Q: The target is a putative transcriptional regulator from Actinomycetes, or possibly one domain of it: MEDGVTLPQFRMLVVLSTQGATNLVALAELLQVAPSTAMRMVDRLIAAGLADRQINPDNRRETLLQLTADGRRMVEDVTARRRAEIAAIVERLAPTQRAALVDALTAFNEAGGEPPVPAASDSELHPLGWTTV

The starting binder is an antibody Fv, numbered sequentially along each chain: VH: QVQLVQSGAEVKKPGASVKVSCKASGYTFTSSIIVWVRQAPGQGLEWMGDLHIKENYTFYSENFKGRVTMTRDTSTSTVYMELSSLRSEDTAVYYCARDNVREDAVDHWGQGTLVTVSS VL: DIQMTQSPSSLSASVGDRVTITCQASQDIEGLLSWYQQKPGKAPKLLIYYASRLEDGVPSRFSGSGSGQDYTLTISSLQPEDFATYYCLQLWSYPDTFGQGTKLEIK

Backbone model:
């Protein structure tokens, strides 16, 4: 994983980027981890300045979690770097291997869930963990 | 360079309290987590709790039954661990350590503080 | 709580031997495991973090591997200065928990 975050930390950053402000229980469910695990992950991101807590204005017993500007930038930077690395690997594949890879990833996405997949998915590569947010 | 310098050894009687200090330097103190770990003579390492410096938030081990309090003073870059109602079983070396939150690793340790509880 | 079980509790080996120490978690910890070396009278020293990443300044004869619940510390060619006690620590879920330690004695 990119320097500066672990893979589990990056997964949480992506979930927060996608969901916006969310509570700890919902975050734990999305990540499929125990609440004590999600709490530990969040505490680390807040200490690093990548996320923050705010009291829910509609329910003062609930804390909402969201990315900071630095957290959002981190998601963008790591995503861009991962795409560039994958693109470099794809350039070394033969055309038939490249086509086979696109077919396999398309089948994997369809089997693992139903993300909105644009018609240009055969020219784009996603990290295999992208759909597990 | 990261350093954690702890206060000196203490001798206490059962029922007393002890407060160990840990002064941090060489990194941004407010963006860190300080972990407290103890080690009884001849025994393994036991996690006591985390102190989250920026939020002044703590998560304590249940093993200490509310006997532990961790605090910090950001003006001196110092953390404190206070353990009350001391028993002979609390005789141990107490360590503070920095959790490198980006790498999720406890990477720098203080030198340790021996606390001896004896009648 | 996640329990960490190290094996063996102690071992003796000769200089030059390959040594393997294992740590088993009671549940999947997603690679959030560190290895520490502790010599008598000294604080623990970080060797490996995130299961397999070598801390700066640690000799390359140390390596870590594993995933899920099962993790391994390997010393590829044991040196006299490797005489110590070794601990694993999981950092996945509160509370943080150490393995019980493995004492390595050099014959």
């Amino acid at each position: 994983m990119e320097d500066g975050v672990t893979l589990p930390q990056f997964r949480m950053l992506v979930v927060l980027s996608t969901q916006g402000a969310t509570n700890l229980v919902a975050l734990a469910e999305l990540l499929q981890v125990a609440p004590s695990t999600a709490m530990r992950m969040v505490d680390r991101l807040i200490a690093a300045g990548l996320a923050d807590r705010q009291i829910n204005p509609d329910n003062r017993r609930e804390t909402l979690l969201q990315l900071t500007a630095d957290g959002r930038r981190m998601v963008e930077d790591v995503t861009a770097r991962r795409r560039a690395e994958i693109a470099a690997i794809v350039e070394r594949l033969a055309p038939t291997q490249r086509a086979a890879l696109v077919d396999a990833l398309t089948a994997f996405n369809e089997a693992g869930g139903e993300p909105p997949v644009p018609a240009a998915s055969d020219s784009e590569l996603h990290p295999l963990g992208w759909t597990t947010v | 360079q990261v350093q954690l310098v702890q206060s000196g050894a203490e001798v206490k009687k059962p029922g007393a309290s002890v407060k160990v200090s840990c002064k941090a330097s060489g990194y941004t103190f407010t963006s860190s987590i300080i972990v407290w770990v103890r080690q009884a003579p001849g025994q393994g390492l036991e996690w006591m709790g985390d102190l989250h410096i920026k939020e002044n938030y703590t998560f304590y081990s249940e093993n200490f039954k509310g006997r532990v309090t961790m605090t910090r003073d950001t003006s001196t870059s110092t953390v404190y661990m206070e353990l009350s109602s001391l028993r002979s079983e609390d005789t141990a070396v107490y360590y503070c350590a920095r959790d490198n939150v980006r790498e999720d690793a406890v990477d720098h340790w203080g030198q340790g503080t021996l606390v001896t509880v004896s009648s | 709580d996640i329990q960490m079980t190290q094996s063996p509790s102690s071992l003796s080996a000769s200089v030059g031997d390959r040594v393997t120490i294992t740590c088993q978690a009671s549940q999947d910890i997603e690679g959030l495991l560190s290895w520490y070396q502790q010599k008598p009278g000294k604080a623990p020293k970080l060797l490996i973090y995130y299961a397999s990443r070598l801390e700066d300044g640690v000799p390359s004869r140390f390596s870590g591997s594993g995933s899920g619940q099962d993790y391994t510390l390997t010393i590829s060619s044991l040196q006299p200065e490797d005489f110590a006690t070794y601990y694993c620590l999981q950092l996945w879920s509160y509370p943080d928990t150490f393995g019980q330690g493995t004492k390595l004695e050099i014959k």

What site does it face?

A: A mostly helical surface, including target Thr6 to Arg11 and Ser36 to Ala48, where Arg40, Asp43 and Arg44 form a charged patch. All structures and binding effects here are computed, not measured. Each variant is compared with the template, the best design so far.

Q: Hypothetically, would heavy-chain Asp50→Tyr/His52→Arg make binding worse or better?

A: Neither, by prediction, so the template stays. Tyr50 hydrogen-bonds to target Asp43, where Asp50 had no steady contact. Arg52 keeps histidine's packing against Asp43 and adds a salt bridge, but sits near the like-charged target Arg53. That repulsion, and contacts lost by heavy-chain Val101 and Arg102, may cancel the gains.

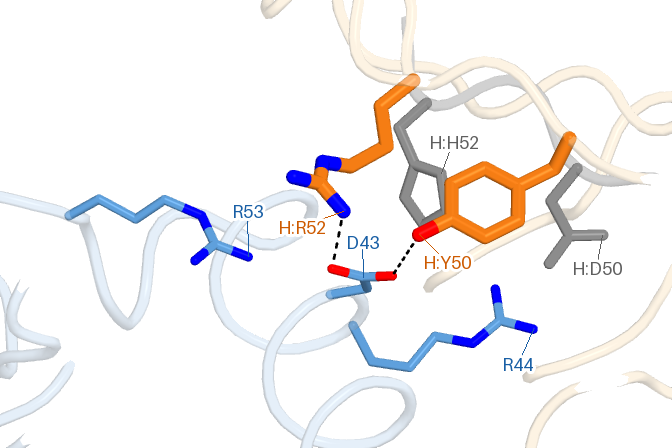
Heavy-chain Asp50→Tyr/His52→Arg, old side chains gray and new orange, with target Asp43, Arg44 and Arg53 in blue. Each close-up shows one of several predicted models, with close polar atoms joined by dashes; the text follows the consensus of the predictions, so the two can differ.

Q: Does light-chain Tyr94→Ile bring about stronger binding than the template's?

A: No, predicted binding weakens greatly. This CDR-L3 tyrosine lies against target Met39 and Arg40 and hydrogen-bonds to Asp43. The isoleucine variant cannot be placed reliably, so its contacts are unknown.

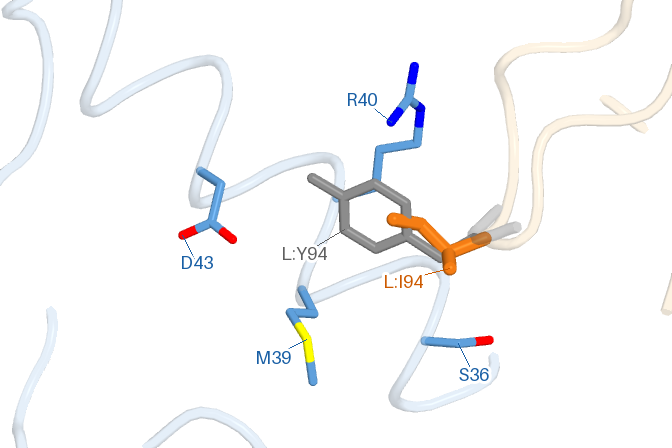
Light-chain Tyr94→Ile with target Met39, Arg40 and Asp43.

Q: Quick question: does light-chain Leu32→Trp improve binding?

A: No, it is predicted to bind worse. In CDR-L1, leucine rests on target Pro8, whereas tryptophan reaches Thr6, Gln9 and Arg44. Heavy-chain Arg102 loses its packing, suggesting that the bulky ring displaces CDR-H3.

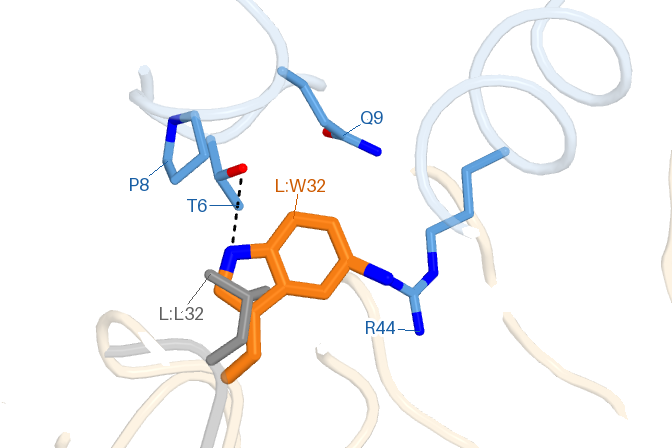
Light-chain Leu32→Trp with target Thr6, Pro8, Gln9 and Arg44.

Q: Would heavy-chain Arg102→Lys make binding worse or better?

A: Worse, as modelled. This CDR-H3 arginine lies against target Gly4, Ala48 and Leu50, while lysine only grazes Gly4. Heavy-chain Val101 also loses its backbone hydrogen bond to target Gln9. Positive charge alone seems insufficient.

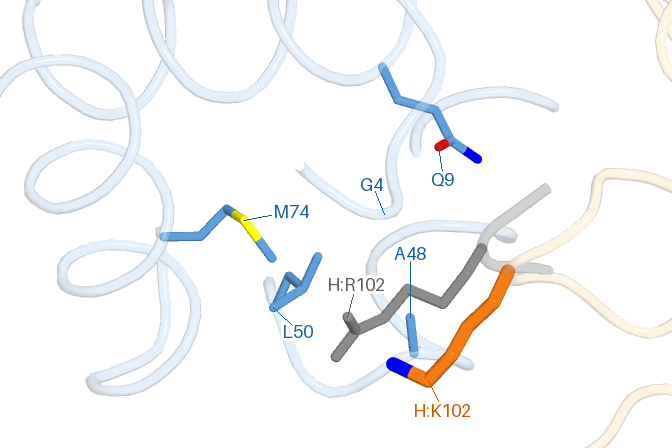
Heavy-chain Arg102→Lys with target Gly4, Ala48 and Leu50.

Q: Does heavy-chain Ser32→His/His52→Asn bring about stronger binding?

A: Yes, stronger binding is predicted, and this becomes the template. In CDR-H2, Asn52 hydrogen-bonds to the side chain and backbone of target Asp43, which histidine simply leaned against. In CDR-H1, His32 brushes target Ala47, where serine had no steady contact. The hydrogen bonds are a plausible cause, but neither substitution is tested alone.

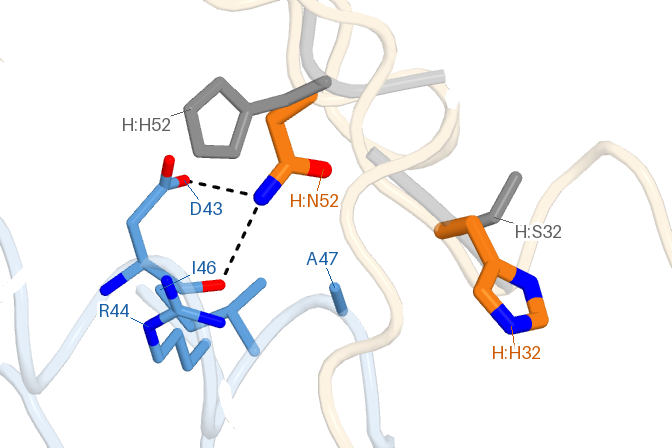
Heavy-chain Ser32→His/His52→Asn with target Asp43 and Ala47.

Q: Does light-chain Tyr50→Pro/Ser93→Glu make it bind better?

A: No, it is expected to bind worse. Proline gives up the CDR-L2 tyrosine's packing against target Thr6 and Pro8. Glu93 keeps serine's hydrogen bonds to target Ser36 and Thr37, except the one to the Thr37 backbone. Either substitution could be responsible.

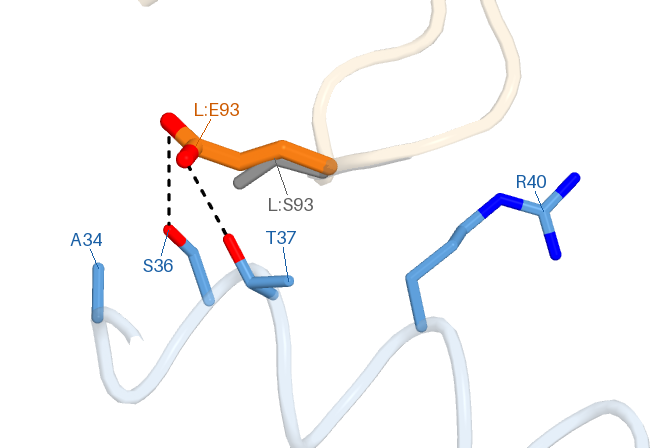
Light-chain Ser93→Glu with target Ser36 and Thr37.

Q: Hypothetically, would light-chain Leu91→Ile/Tyr94→Leu make binding worse or better?

A: Worse, by prediction. Either residue at 91 only skims target Arg40 and Arg44. Leu94 still meets target Met39 and Arg40, but lacks tyrosine's hydrogen bond to Asp43 and its backbone hydrogen bond with Ser36.

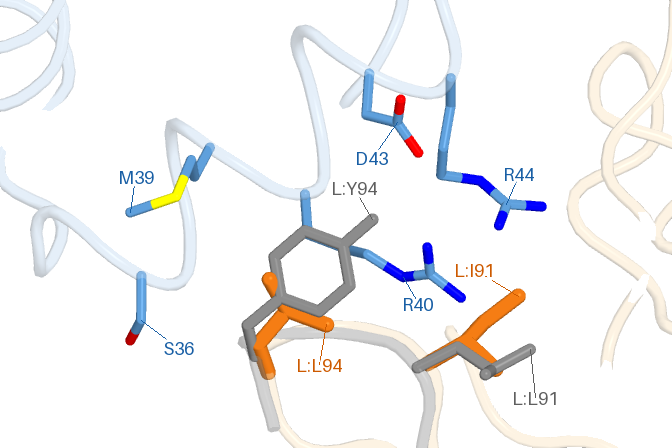
Light-chain Leu91→Ile/Tyr94→Leu with target Ser36, Arg40, Asp43 and Arg44.

Q: Does light-chain Leu91→Ile/Tyr94→Phe give stronger binding than the template?

A: No; predicted binding roughly matches the template, which stays. Ile91 gains a backbone hydrogen bond to target Arg44. Phe94 keeps the backbone bond with target Ser36 and packs against Met39, Arg40 and Asp43. Only position 94 differs from the previous variant, so the aromatic ring appears to matter, perhaps more than the hydroxyl.

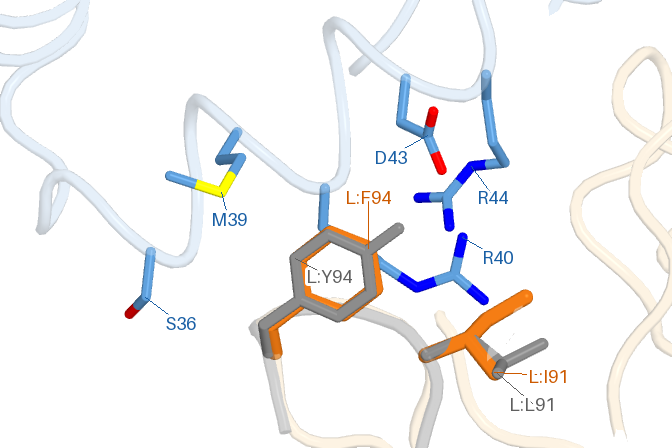
Light-chain Leu91→Ile/Tyr94→Phe with target Ser36, Met39, Asp43 and Arg44.

Q: Quick question: does light-chain Ser93→Ala improve binding?

A: No, computed binding stays about the same, and serine remains. Alanine fits against target Ser36 and Thr37 without serine's hydrogen bonds, suggesting that those are dispensable.

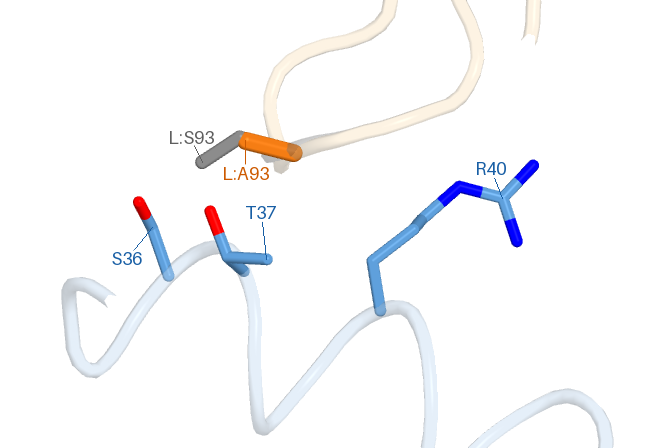
Light-chain Ser93→Ala with target Ser36 and Thr37.

Q: Would light-chain Ser93→Leu make binding worse or better?

A: Far worse, the prediction says. No dependable structure emerges, so contacts cannot explain it. Leucine may be too large for serine's place beside target Ser36 and Thr37.

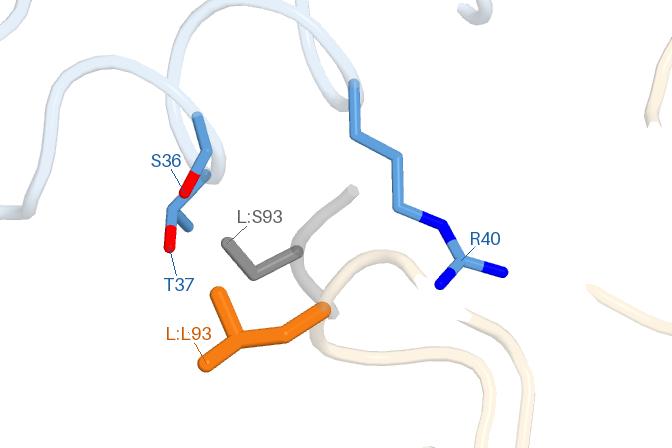
Light-chain Ser93→Leu with target Ser36 and Thr37.

Q: Does light-chain Leu91→Asp bring about stronger binding?

A: Yes, predicted binding strengthens, and this becomes the template. Leucine hardly reached target Arg40 and Arg44. Aspartate settles against Arg44, forming a salt bridge and a backbone hydrogen bond. Ile91 also made that backbone bond in one variant without an overall gain, so the complementary charge is the likelier cause.

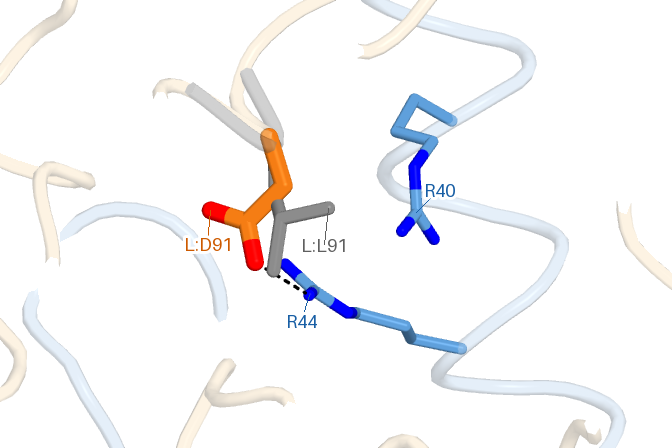
Light-chain Leu91→Asp with target Arg40 and Arg44.

Q: On this template, does light-chain Tyr94→Ile make it bind better?

A: No, it is modelled to bind worse. Isoleucine retains contact with target Met39 and Arg40 but loses the hydrogen bonds with Ser36 and Asp43. The salt bridge from heavy-chain Asp99 to target Arg40 also disappears.

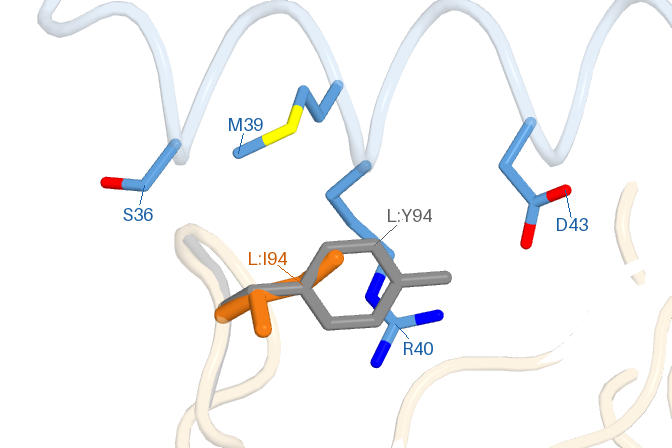
Light-chain Tyr94→Ile with target Ser36, Met39, Arg40 and Asp43.

Q: Hypothetically, would light-chain Ser93→Lys make binding worse or better?

A: Worse, as computed. Lysine touches target Ser36 and Thr37 without serine's hydrogen bonds, and light-chain Tyr94 loses its backbone bond with target Ser36. Since alanine is tolerated, crowding is a plausible reason.

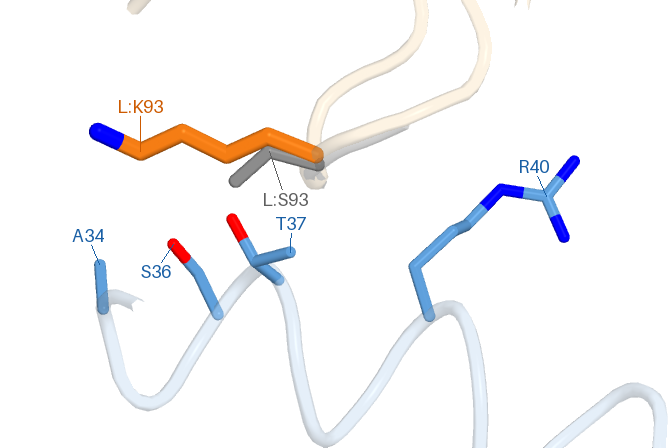
Light-chain Ser93→Lys with target Ser36 and Thr37.

Q: Does heavy-chain Arg102→Phe give stronger binding than the template?

A: No; predicted binding is about equal, and arginine stays. Phenylalanine keeps the contact with target Ala48, though not Leu50. Taken with the lysine variant, this suggests that a broad, flat group matters more than charge.

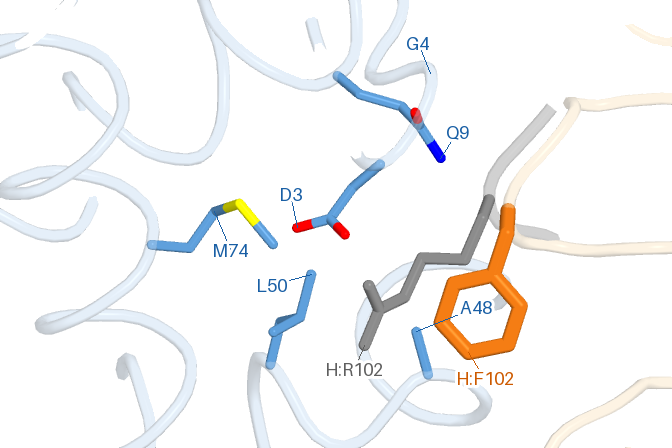
Heavy-chain Arg102→Phe with target Ala48 and Leu50.

Q: Does heavy-chain Glu103→Leu/light-chain Ser93→Asn improve binding?

A: No, it is predicted to bind worse. Local contacts don't explain why: either residue at 103 just grazes target Thr6, and Asn93 preserves serine's hydrogen bonds. Elsewhere, heavy-chain Asp50 loses a salt bridge to target Arg40, and heavy-chain Val101 and Arg102 lose some packing. Neither substitution can be singled out.

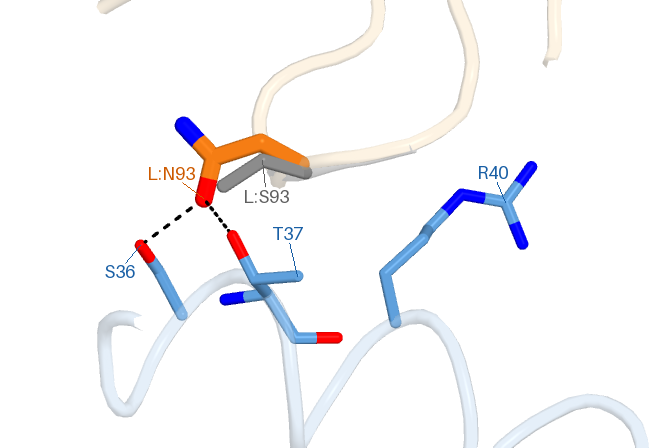
Light-chain Ser93→Asn with target Ser36, Thr37 and Arg40.

Q: Would light-chain Tyr94→Val make binding worse or better?

A: Far worse, by prediction. Of tyrosine's target partners, valine keeps only Arg40, losing Ser36, Met39 and Asp43. Heavy-chain Asp99 also loses its salt bridge to target Arg40. The short, branched side chain probably cannot fill the ring's space.

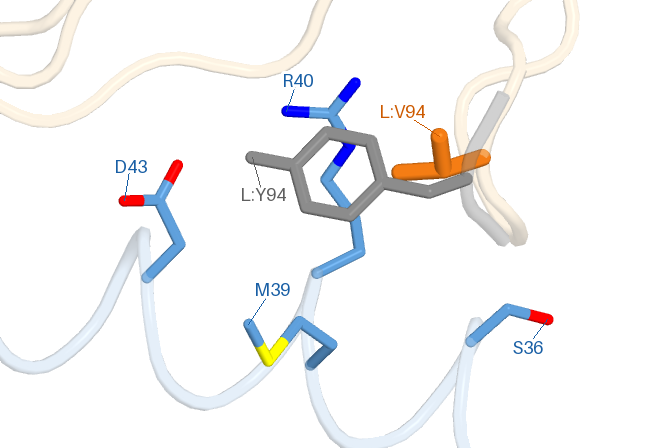
Light-chain Tyr94→Val with target Ser36, Met39, Arg40 and Asp43.

Q: Which design is best overall?

A: The one carrying heavy-chain Ser32→His/His52→Asn and light-chain Leu91→Asp: VH: QVQLVQSGAEVKKPGASVKVSCKASGYTFTSHIIVWVRQAPGQGLEWMGDLNIKENYTFYSENFKGRVTMTRDTSTSTVYMELSSLRSEDTAVYYCARDNVREDAVDHWGQGTLVTVSS VL: DIQMTQSPSSLSASVGDRVTITCQASQDIEGLLSWYQQKPGKAPKLLIYYASRLEDGVPSRFSGSGSGQDYTLTISSLQPEDFATYYCLQDWSYPDTFGQGTKLEIK

It is predicted to bind far better than the starting design, with moderate confidence in the modelled interface.

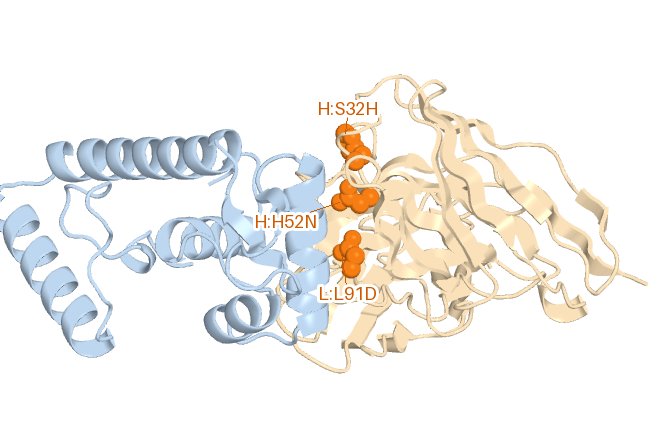
The final complex, target pale blue and binder pale orange, with substituted side chains as orange spheres.

Q: What does this target want from a binder?

A: The predictions favor acidic side chains around its arginines. Target Arg40 pairs with heavy-chain Asp50 and Asp99 and light-chain Asp96. Target Arg44 pairs with heavy-chain Asp99 and Asp104 and light-chain Asp91, the one substitution that helps on its own. Beside target Asp43, the neutral hydrogen-bonding heavy-chain Asn52 is favored, at least together with His32.

They also favor an aromatic ring at light-chain 94, a small residue at light-chain 93, and arginine or phenylalanine over lysine at heavy-chain 102. Light-chain Tyr50 and Trp92 cover target Pro8, though their individual contributions are untested.

The predictions argue against aliphatic residues at light-chain 94, larger residues at light-chain 93 and tryptophan at light-chain 32, where new contacts come at the expense of existing ones.